A tryptophan on a helical face of the target, an acylphosphatase from a Planctomycetaceae bacterium, lay at the centre of the site addressed by a 120-residue nanobody. All structures and binding outcomes described here came from computation, and none was measured.

Target sequence: MTNSKKAMNVIRNRVIFTGRVQGVGFRYATNMQARSYRVGGYVRNLQDGTVELVIEGEREEVAWFIASVQERMTGVIKETNKTIEVASGEFAEFSVLY

Starting nanobody: DVQLVESGGGLVQPGGSLRLSCAASGDISSLLGVGWYRQAPGKQRELVATIFSSGITTYADSVKGRFTISRDNAKNTVYLQMNSLRPEDTAVYYCNARSKGSAPDRKSYWGQGTLVTVSS

In silico complex, binder last:
Amino acid sequence: MTNSKKAMNVIRNRVIFTGRVQGVGFRYATNMQARSYRVGGYVRNLQDGTVELVIEGEREEVAWFIASVQERMTGVIKETNKTIEVASGEFAEFSVLY
Amino acid sequence: DVQLVESGGGLVQPGGSLRLSCAASGDISSLLGVGWYRQAPGKQRELVATIFSSGITTYADSVKGRFTISRDNAKNTVYLQMNSLRPEDTAVYYCNARSKGSAPDRKSYWGQGTLVTVSS
Repeated sequence: MTNSKKAMNVIRNRVIFTGRVQGVGFRYATNMQARSYRVGGYVRNLQDGTVELVIEGEREEVAWFIASVQERMTGVIKETNKTIEVASGEFAEFSVLY
Repeated sequence: DVQLVESGGGLVQPGGSLRLSCAASGDISSLLGVGWYRQAPGKQRELVATIFSSGITTYADSVKGRFTISRDNAKNTVYLQMNSLRPEDTAVYYCNARSKGSAPDRKSYWGQGTLVTVSS
């Protein structure tokens, strides 16, 4: 089958956004944007004042999703730091974590 | 349907510059955005720059400060200005456009690519 082959084209990116990114509707905007993409994962605030996005999906969907978040939030993002991780396939949907 | 034709690739020495063009057959202002991908031999395609219909641009970390994406709506053309080129920038560069809307209705259009070789 089977389940292991289903994950071959799925990637995971962990993205840290810095800037004036908390308290500005960032998580809500990201969650709404995710509805237009075939992606799973989450977005949350971190205690250091950053926003963390973990996103899984097909390489091109993930790339354009991240770019669209940067476009939507361009006025508040100072830096975007992306790390590639092994996809687990654990996310059935995209959500906000608190 | 949108057709995309890339041009401007070639052989350049390290430290040099090239400008790639992506000419579109349709109105690019009606799209979500246009991006440049590159694919080096044996590697996955990588999105290196985007320009959205809003005019906002994004870049991969590997090219920030060296590459600039721009658009001329009157000519229906997107450009990638590549400065301070390095051997690791050697790749086939593809223009990619995406329509507005949500998956699965969103469409993606690709050019045939233009080769950039950075070598002494």

Numbering runs sequentially along each chain, not by an antibody scheme. Around that tryptophan, target W64, the nanobody's CDR2 covered A67 through T74, its CDR3 reached S36, Y37, R38 and E61, and its framework met R59, E60 and A63. All mutations were in the nanobody, and each variant was compared with the template, the best design up to that point.

The first variant combined S102R and S108N in CDR3. S102 had hydrogen-bonded to target S36, while S108 had no stable contact. The variant ranked worse. R102 still lay against S36 but made no hydrogen bond, and N108 remained uninvolved. A long arginine may fit poorly here, although the mutations were not separated.

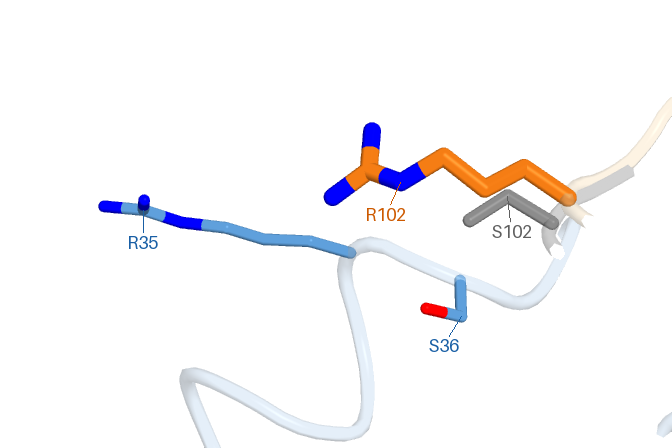
S102R near target R35 and S36, with the old side chain in gray, the new one in orange and target residues in blue. The close-ups each come from a single predicted structure, whose polar contacts are dashed; the text counts only contacts that most of the models share.

In CDR2, S54R and I56F replaced a serine hydrogen-bonded to target E71 and an isoleucine resting on E71 and T74. Predicted affinity fell. R54 formed a salt bridge with E71 and F56 extended to Q70, but framework L47 lost contact with W64. The added bulk may have shifted the nanobody on the helix.

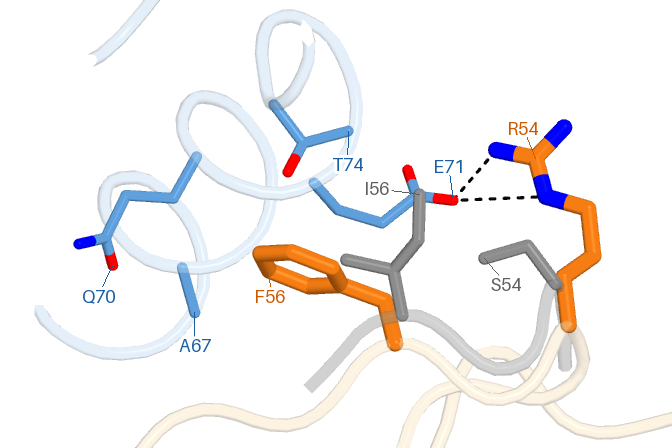
I56F and S54R with target A67, Q70, E71 and T74.

V34W and F52K altered a CDR1 valine that grazed target W64 and the CDR2 phenylalanine that covered W64, A67, S68 and E71. This variant ranked far worse and could not be placed reliably on the target. A charge on that partly nonpolar patch, or crowding by the new tryptophan, could have been responsible.

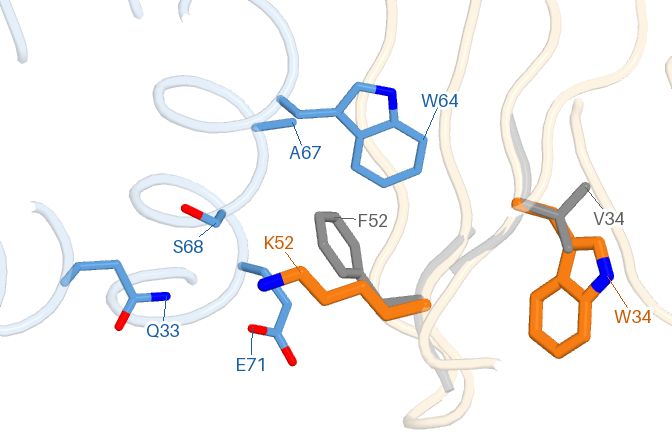
F52K and V34W laid onto the template's pose, with target Q33, W64, A67, S68 and E71.

A103V enlarged a CDR3 residue that touched target R38 and shared a backbone hydrogen bond with S36. The ranking was essentially unchanged, and the template was kept. Valine preserved both interactions and reached target Y37, while L47 lost W64, so gain and loss may have balanced.

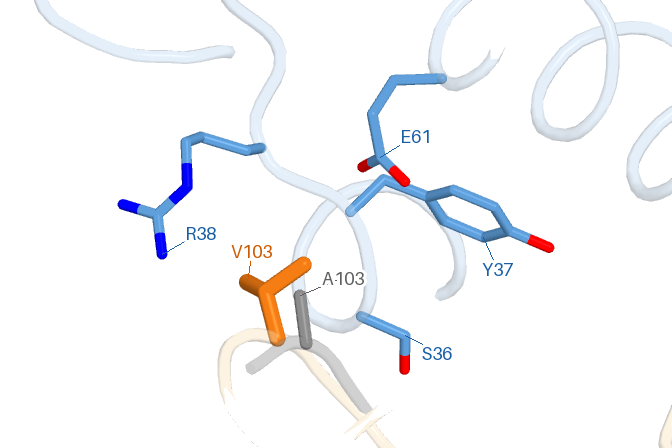
A103V with target S36, Y37, R38 and E61.

G33P and I56P put prolines in place of a CDR1 glycine at the margin of target W64 and the isoleucine against E71 and T74. Predicted affinity fell sharply, and no dependable pose emerged. Proline restricts the backbone and removes an amide hydrogen, so either loop could have been distorted.

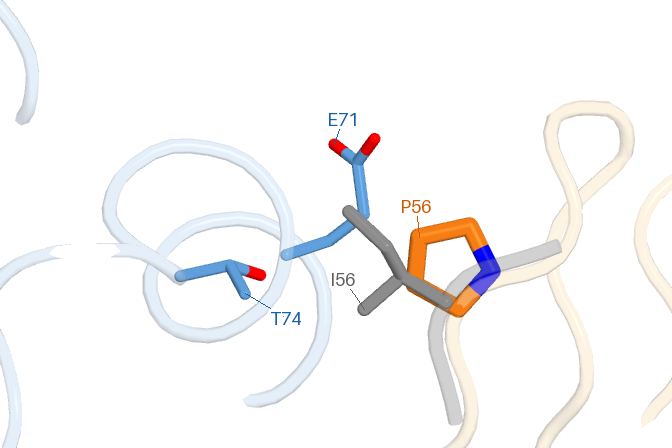
I56P with target E71 and T74.

The next variant carried T58E and R98I. T58 in CDR2 had lain against target A67 and Q70, and R98 in CDR3 had paired with E61 while flanking W64. It ranked much worse, with its binding mode unresolved. Adding a negative charge and removing a positive one was probably unfavorable on this glutamate-rich face.

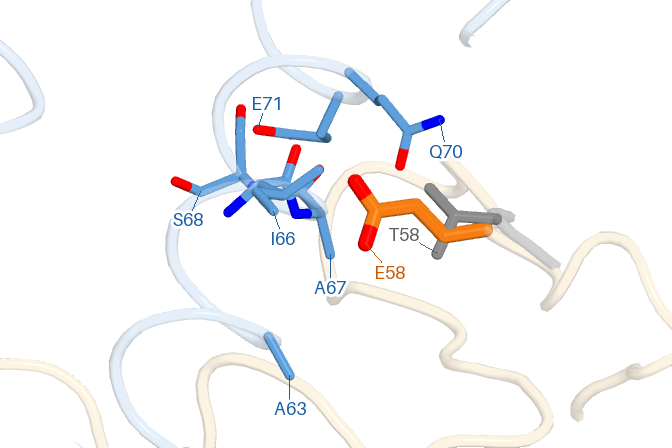
T58E laid onto the template's pose, near target A63, A67, Q70 and E71.

F52Y added a hydroxyl to the ring over target W64 and A67, and A103Y put a large ring where alanine had met S36 and R38. A large fall in predicted affinity followed. The pose was too uncertain to show whether either tyrosine had run short of room.

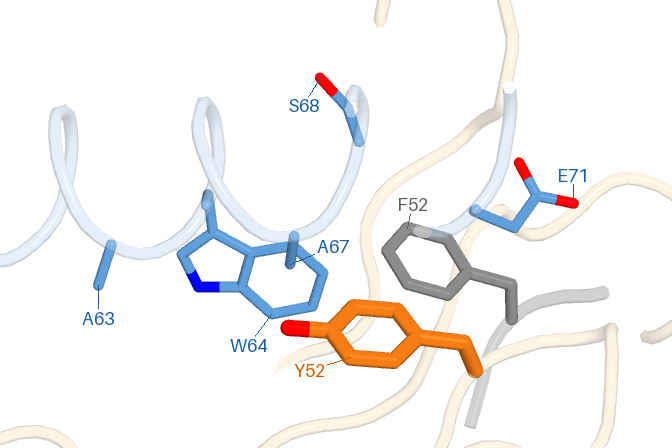
F52Y with target A63, W64, A67, S68 and E71.

R98F and S102N changed the CDR3 residues that had bonded to target E61 and S36, respectively. The pair ranked worse. N102 kept a hydrogen bond to S36, F98 lay against W64 and A103 gained target Y37, but the position 98 salt bridge and the L47 contact with W64 disappeared. The unreplaced charge pair was a plausible cost.

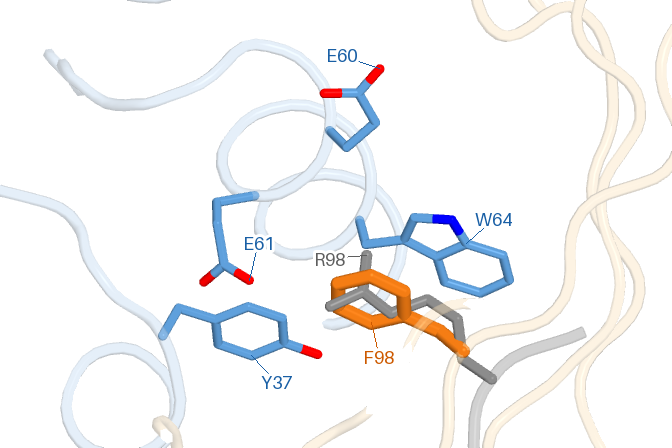
R98F with target Y37, E60, E61 and W64.

S102G removed the side chain that hydrogen-bonded to target S36. Predicted affinity dropped steeply. Glycine only skimmed S36, and although R98 gained a salt bridge to E60, framework Q44, R45 and L47 lost their respective contacts with R59, E60 and W64. Such distant changes suggested that a more flexible CDR3 had let the whole nanobody shift.

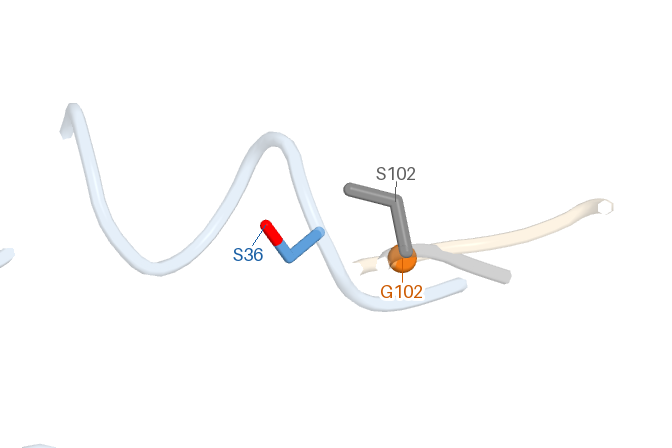
S102G beside target S36.

F52Y and S54R were then combined, altering the ring that spanned target W64 to E71 and the serine bonded to E71. The variant ranked far worse and lacked a credible pose. Both mutations had appeared in other unfavorable pairs, which hinted at limited space under CDR2 without isolating either.

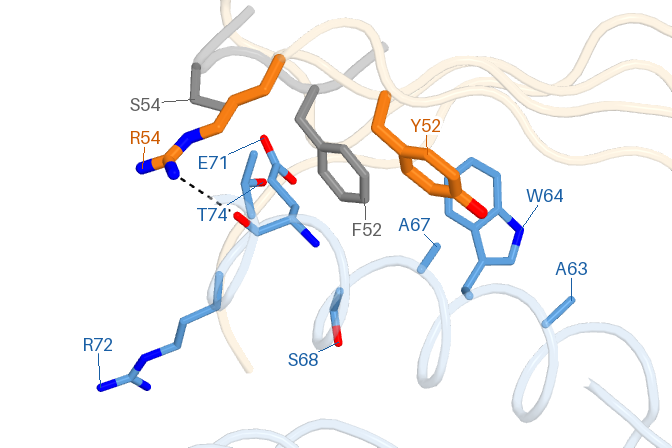
F52Y and S54R near target W64, A67, S68, E71 and T74.

R106K exchanged one positive CDR3 residue for another. The arginine had hydrogen-bonded to the backbone of target S36, rested on Y37 and formed a salt bridge with E61. Predicted affinity fell markedly, and the complex could not be modelled with confidence. In this template, arginine's broad guanidinium group apparently bridged those partners in a way lysine's single amine could not.

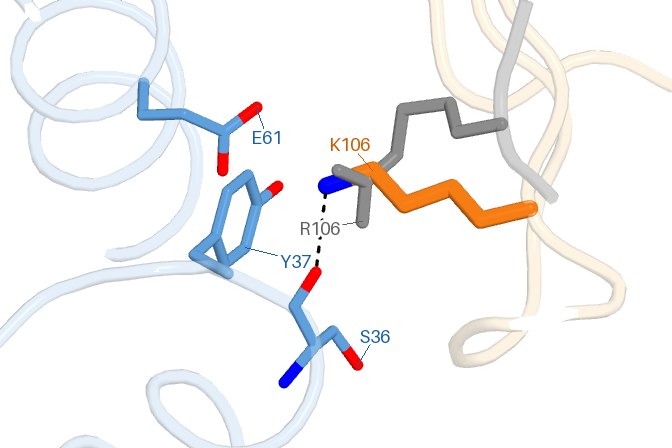
R106K with target S36, Y37 and E61.

L32I and F52D changed a CDR1 leucine that brushed target Y37 and W64, together with the phenylalanine on the helix. This combination ranked far worse and gave no reliable pose. Aspartate was the likelier cause, since it removed the ring and placed a negative charge near E71.

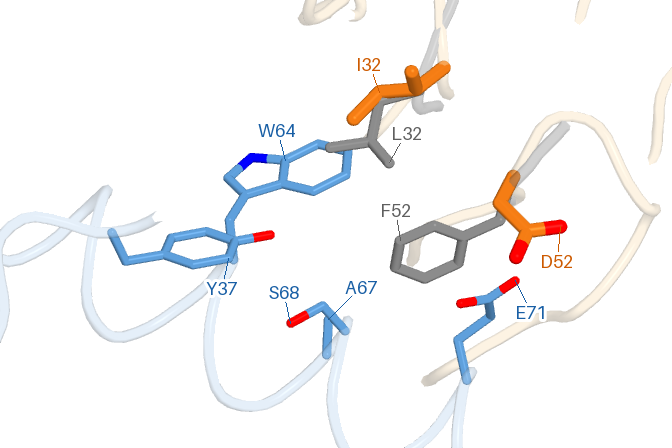
F52D and L32I laid onto the template's pose, with target Y37, W64, A67, S68 and E71.

G33N added a side chain near target W64, while R106Q neutralized the arginine linking S36, Y37 and E61. Predicted affinity again fell a long way, leaving the pose undefined. The result fitted a need for R106 in this template, though N33 may have contributed.

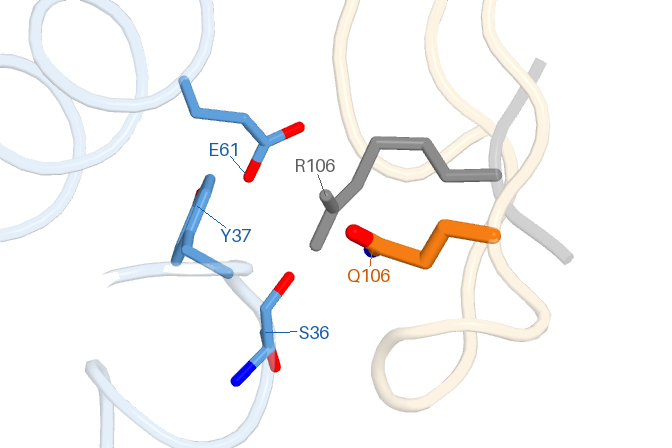
R106Q with target S36, Y37 and E61.

F52V substituted a smaller nonpolar side chain for the ring contacting target W64, A67, S68 and E71. It ranked far worse. Valine reached only A67, L32 moved onto W64, S68 and E71, and framework Q44 and L47 lost their hold on the target. The ring's breadth therefore seemed necessary to seat the nanobody.

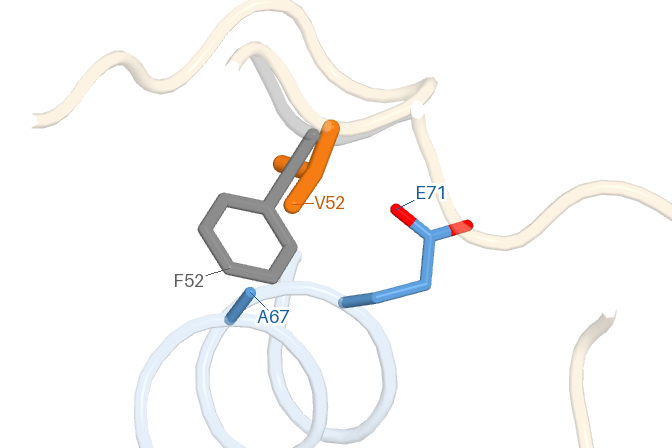
F52V with target A67 and E71, the previous nanobody laid onto the new pose.

L32E and N96R introduced charges at the CDR1 leucine near target Y37 and W64 and at a CDR3 asparagine hydrogen-bonded to W64. Predicted affinity rose, and this variant became the template. E32 hydrogen-bonded to target Y37 and W64, while R96 lay along W64, formed a salt bridge with E61 and bonded to the E60 backbone. The nanobody's own Y37 gained a bond to that backbone too, and R98 reached target Y37. These interactions apparently outweighed the loss of the S102 hydrogen bond and of L47 and F52 contact with W64, but neither mutation could be credited alone.

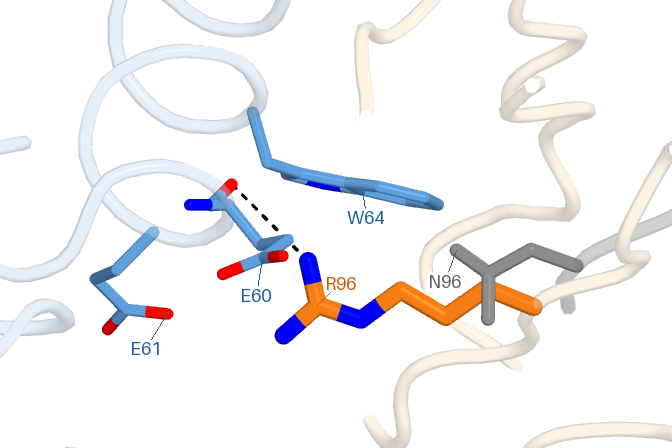
N96R with target E60, E61 and W64.

On the new template, F52I replaced the ring now touching target A67, S68 and E71, and P104V replaced a CDR3 proline at the fringe of R38. The variant ranked much worse, with no trustworthy pose. Isoleucine may have shared valine's shortcoming at position 52, and losing the proline may have loosened CDR3.

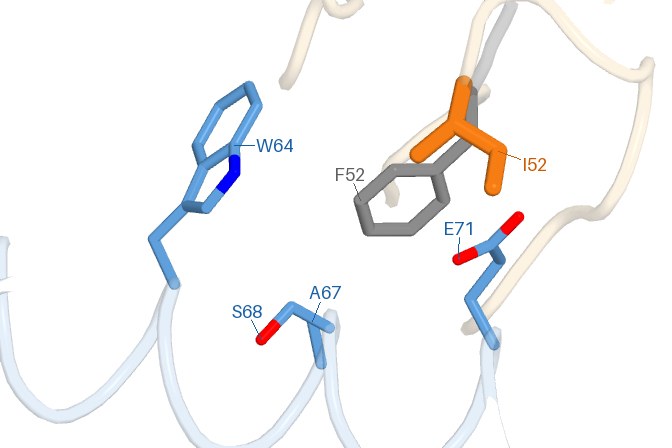
F52I laid onto the template's pose, with target W64, A67, S68 and E71.

R98L removed the charge from a residue that paired with target E61 and lay against Y37 and W64. It ranked better and was carried forward. Leucine kept both aromatic contacts, although the salt bridge, the R96 bond to the E60 backbone and the A103 packing on S36 were lost. R96 now also served E61, probably freeing position 98 to be nonpolar. The earlier isoleucine and phenylalanine variants had lacked that support and had carried second mutations.

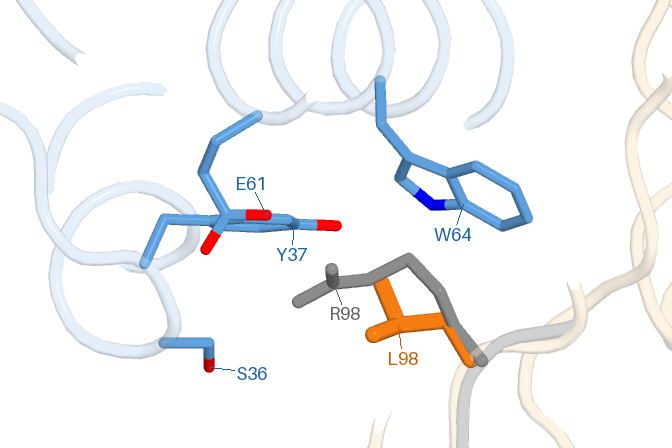
R98L with target S36, Y37, E61 and W64.

A103V and R106K were then introduced together. In this template A103 scarcely reached target S36, and R106 contacted and hydrogen-bonded to S36 and Y37, with no salt bridge to E61. Predicted affinity rose, and both mutations were retained. V103 lay across target S36, Y37 and R38, and K106 rested on S36 and Y37 without the hydrogen bonds. F52 regained W64, and S102 recovered its bond to S36. Separately, on the starting design, A103V had been neutral and R106K strongly unfavorable. Lysine may have become acceptable once position 106 no longer paired with E61, but the individual contributions were not resolved.

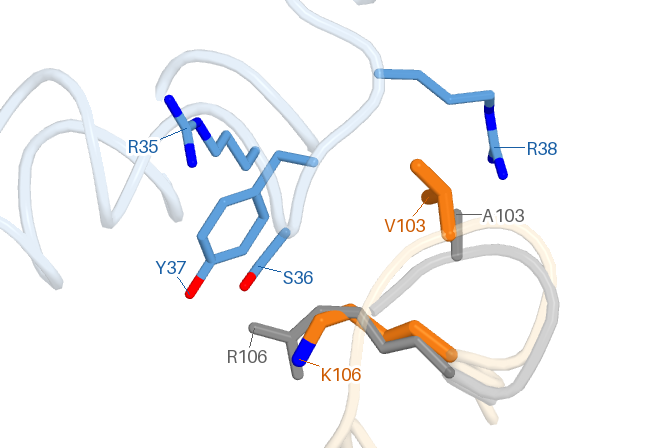
A103V and R106K with target R35, S36, Y37 and R38.

That variant, carrying L32E, N96R, R98L, A103V and R106K, was the best overall. It ranked far better than the starting nanobody, and its interface was predicted with confidence.

Final nanobody: DVQLVESGGGLVQPGGSLRLSCAASGDISSLEGVGWYRQAPGKQRELVATIFSSGITTYADSVKGRFTISRDNAKNTVYLQMNSLRPEDTAVYYCRALSKGSVPDKKSYWGQGTLVTVSS

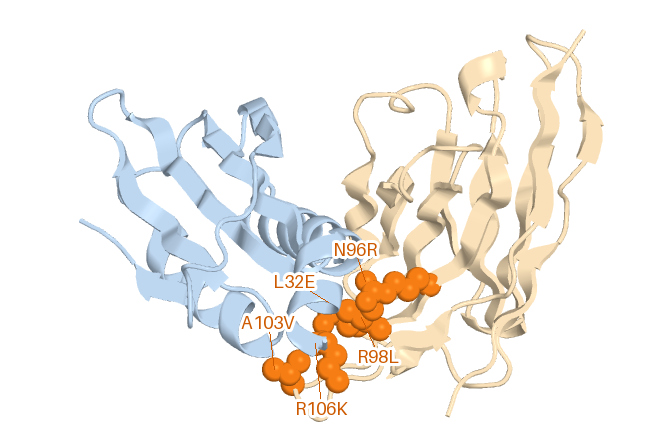
The final complex, with the target in pale blue, the nanobody in pale orange and side chains that differ from the start as orange spheres.

The predictions favored a binder that surrounded target W64 with complementary side chains. Nanobody F52 covered the helix beside it, L98 lay against W64 and target Y37, and E32 hydrogen-bonded to both aromatic residues. The acidic patch suited arginines, with R96 at E61 and framework R45 at E60. Compact S54 and I56 served E71 and T74, while S102, V103 and K106 covered the stretch from S36 to R38.

The predictions disfavored every variant that replaced F52 or S102, as well as the pairs that added bulk at 54 and 56 or prolines at 33 and 56, although only F52V and S102G isolated a cause among these. Replacing the arginines at 98 and 106 was favorable only after E32 and R96 were in place, which suggested securing a positive partner for target E61 before exchanging the charges around it.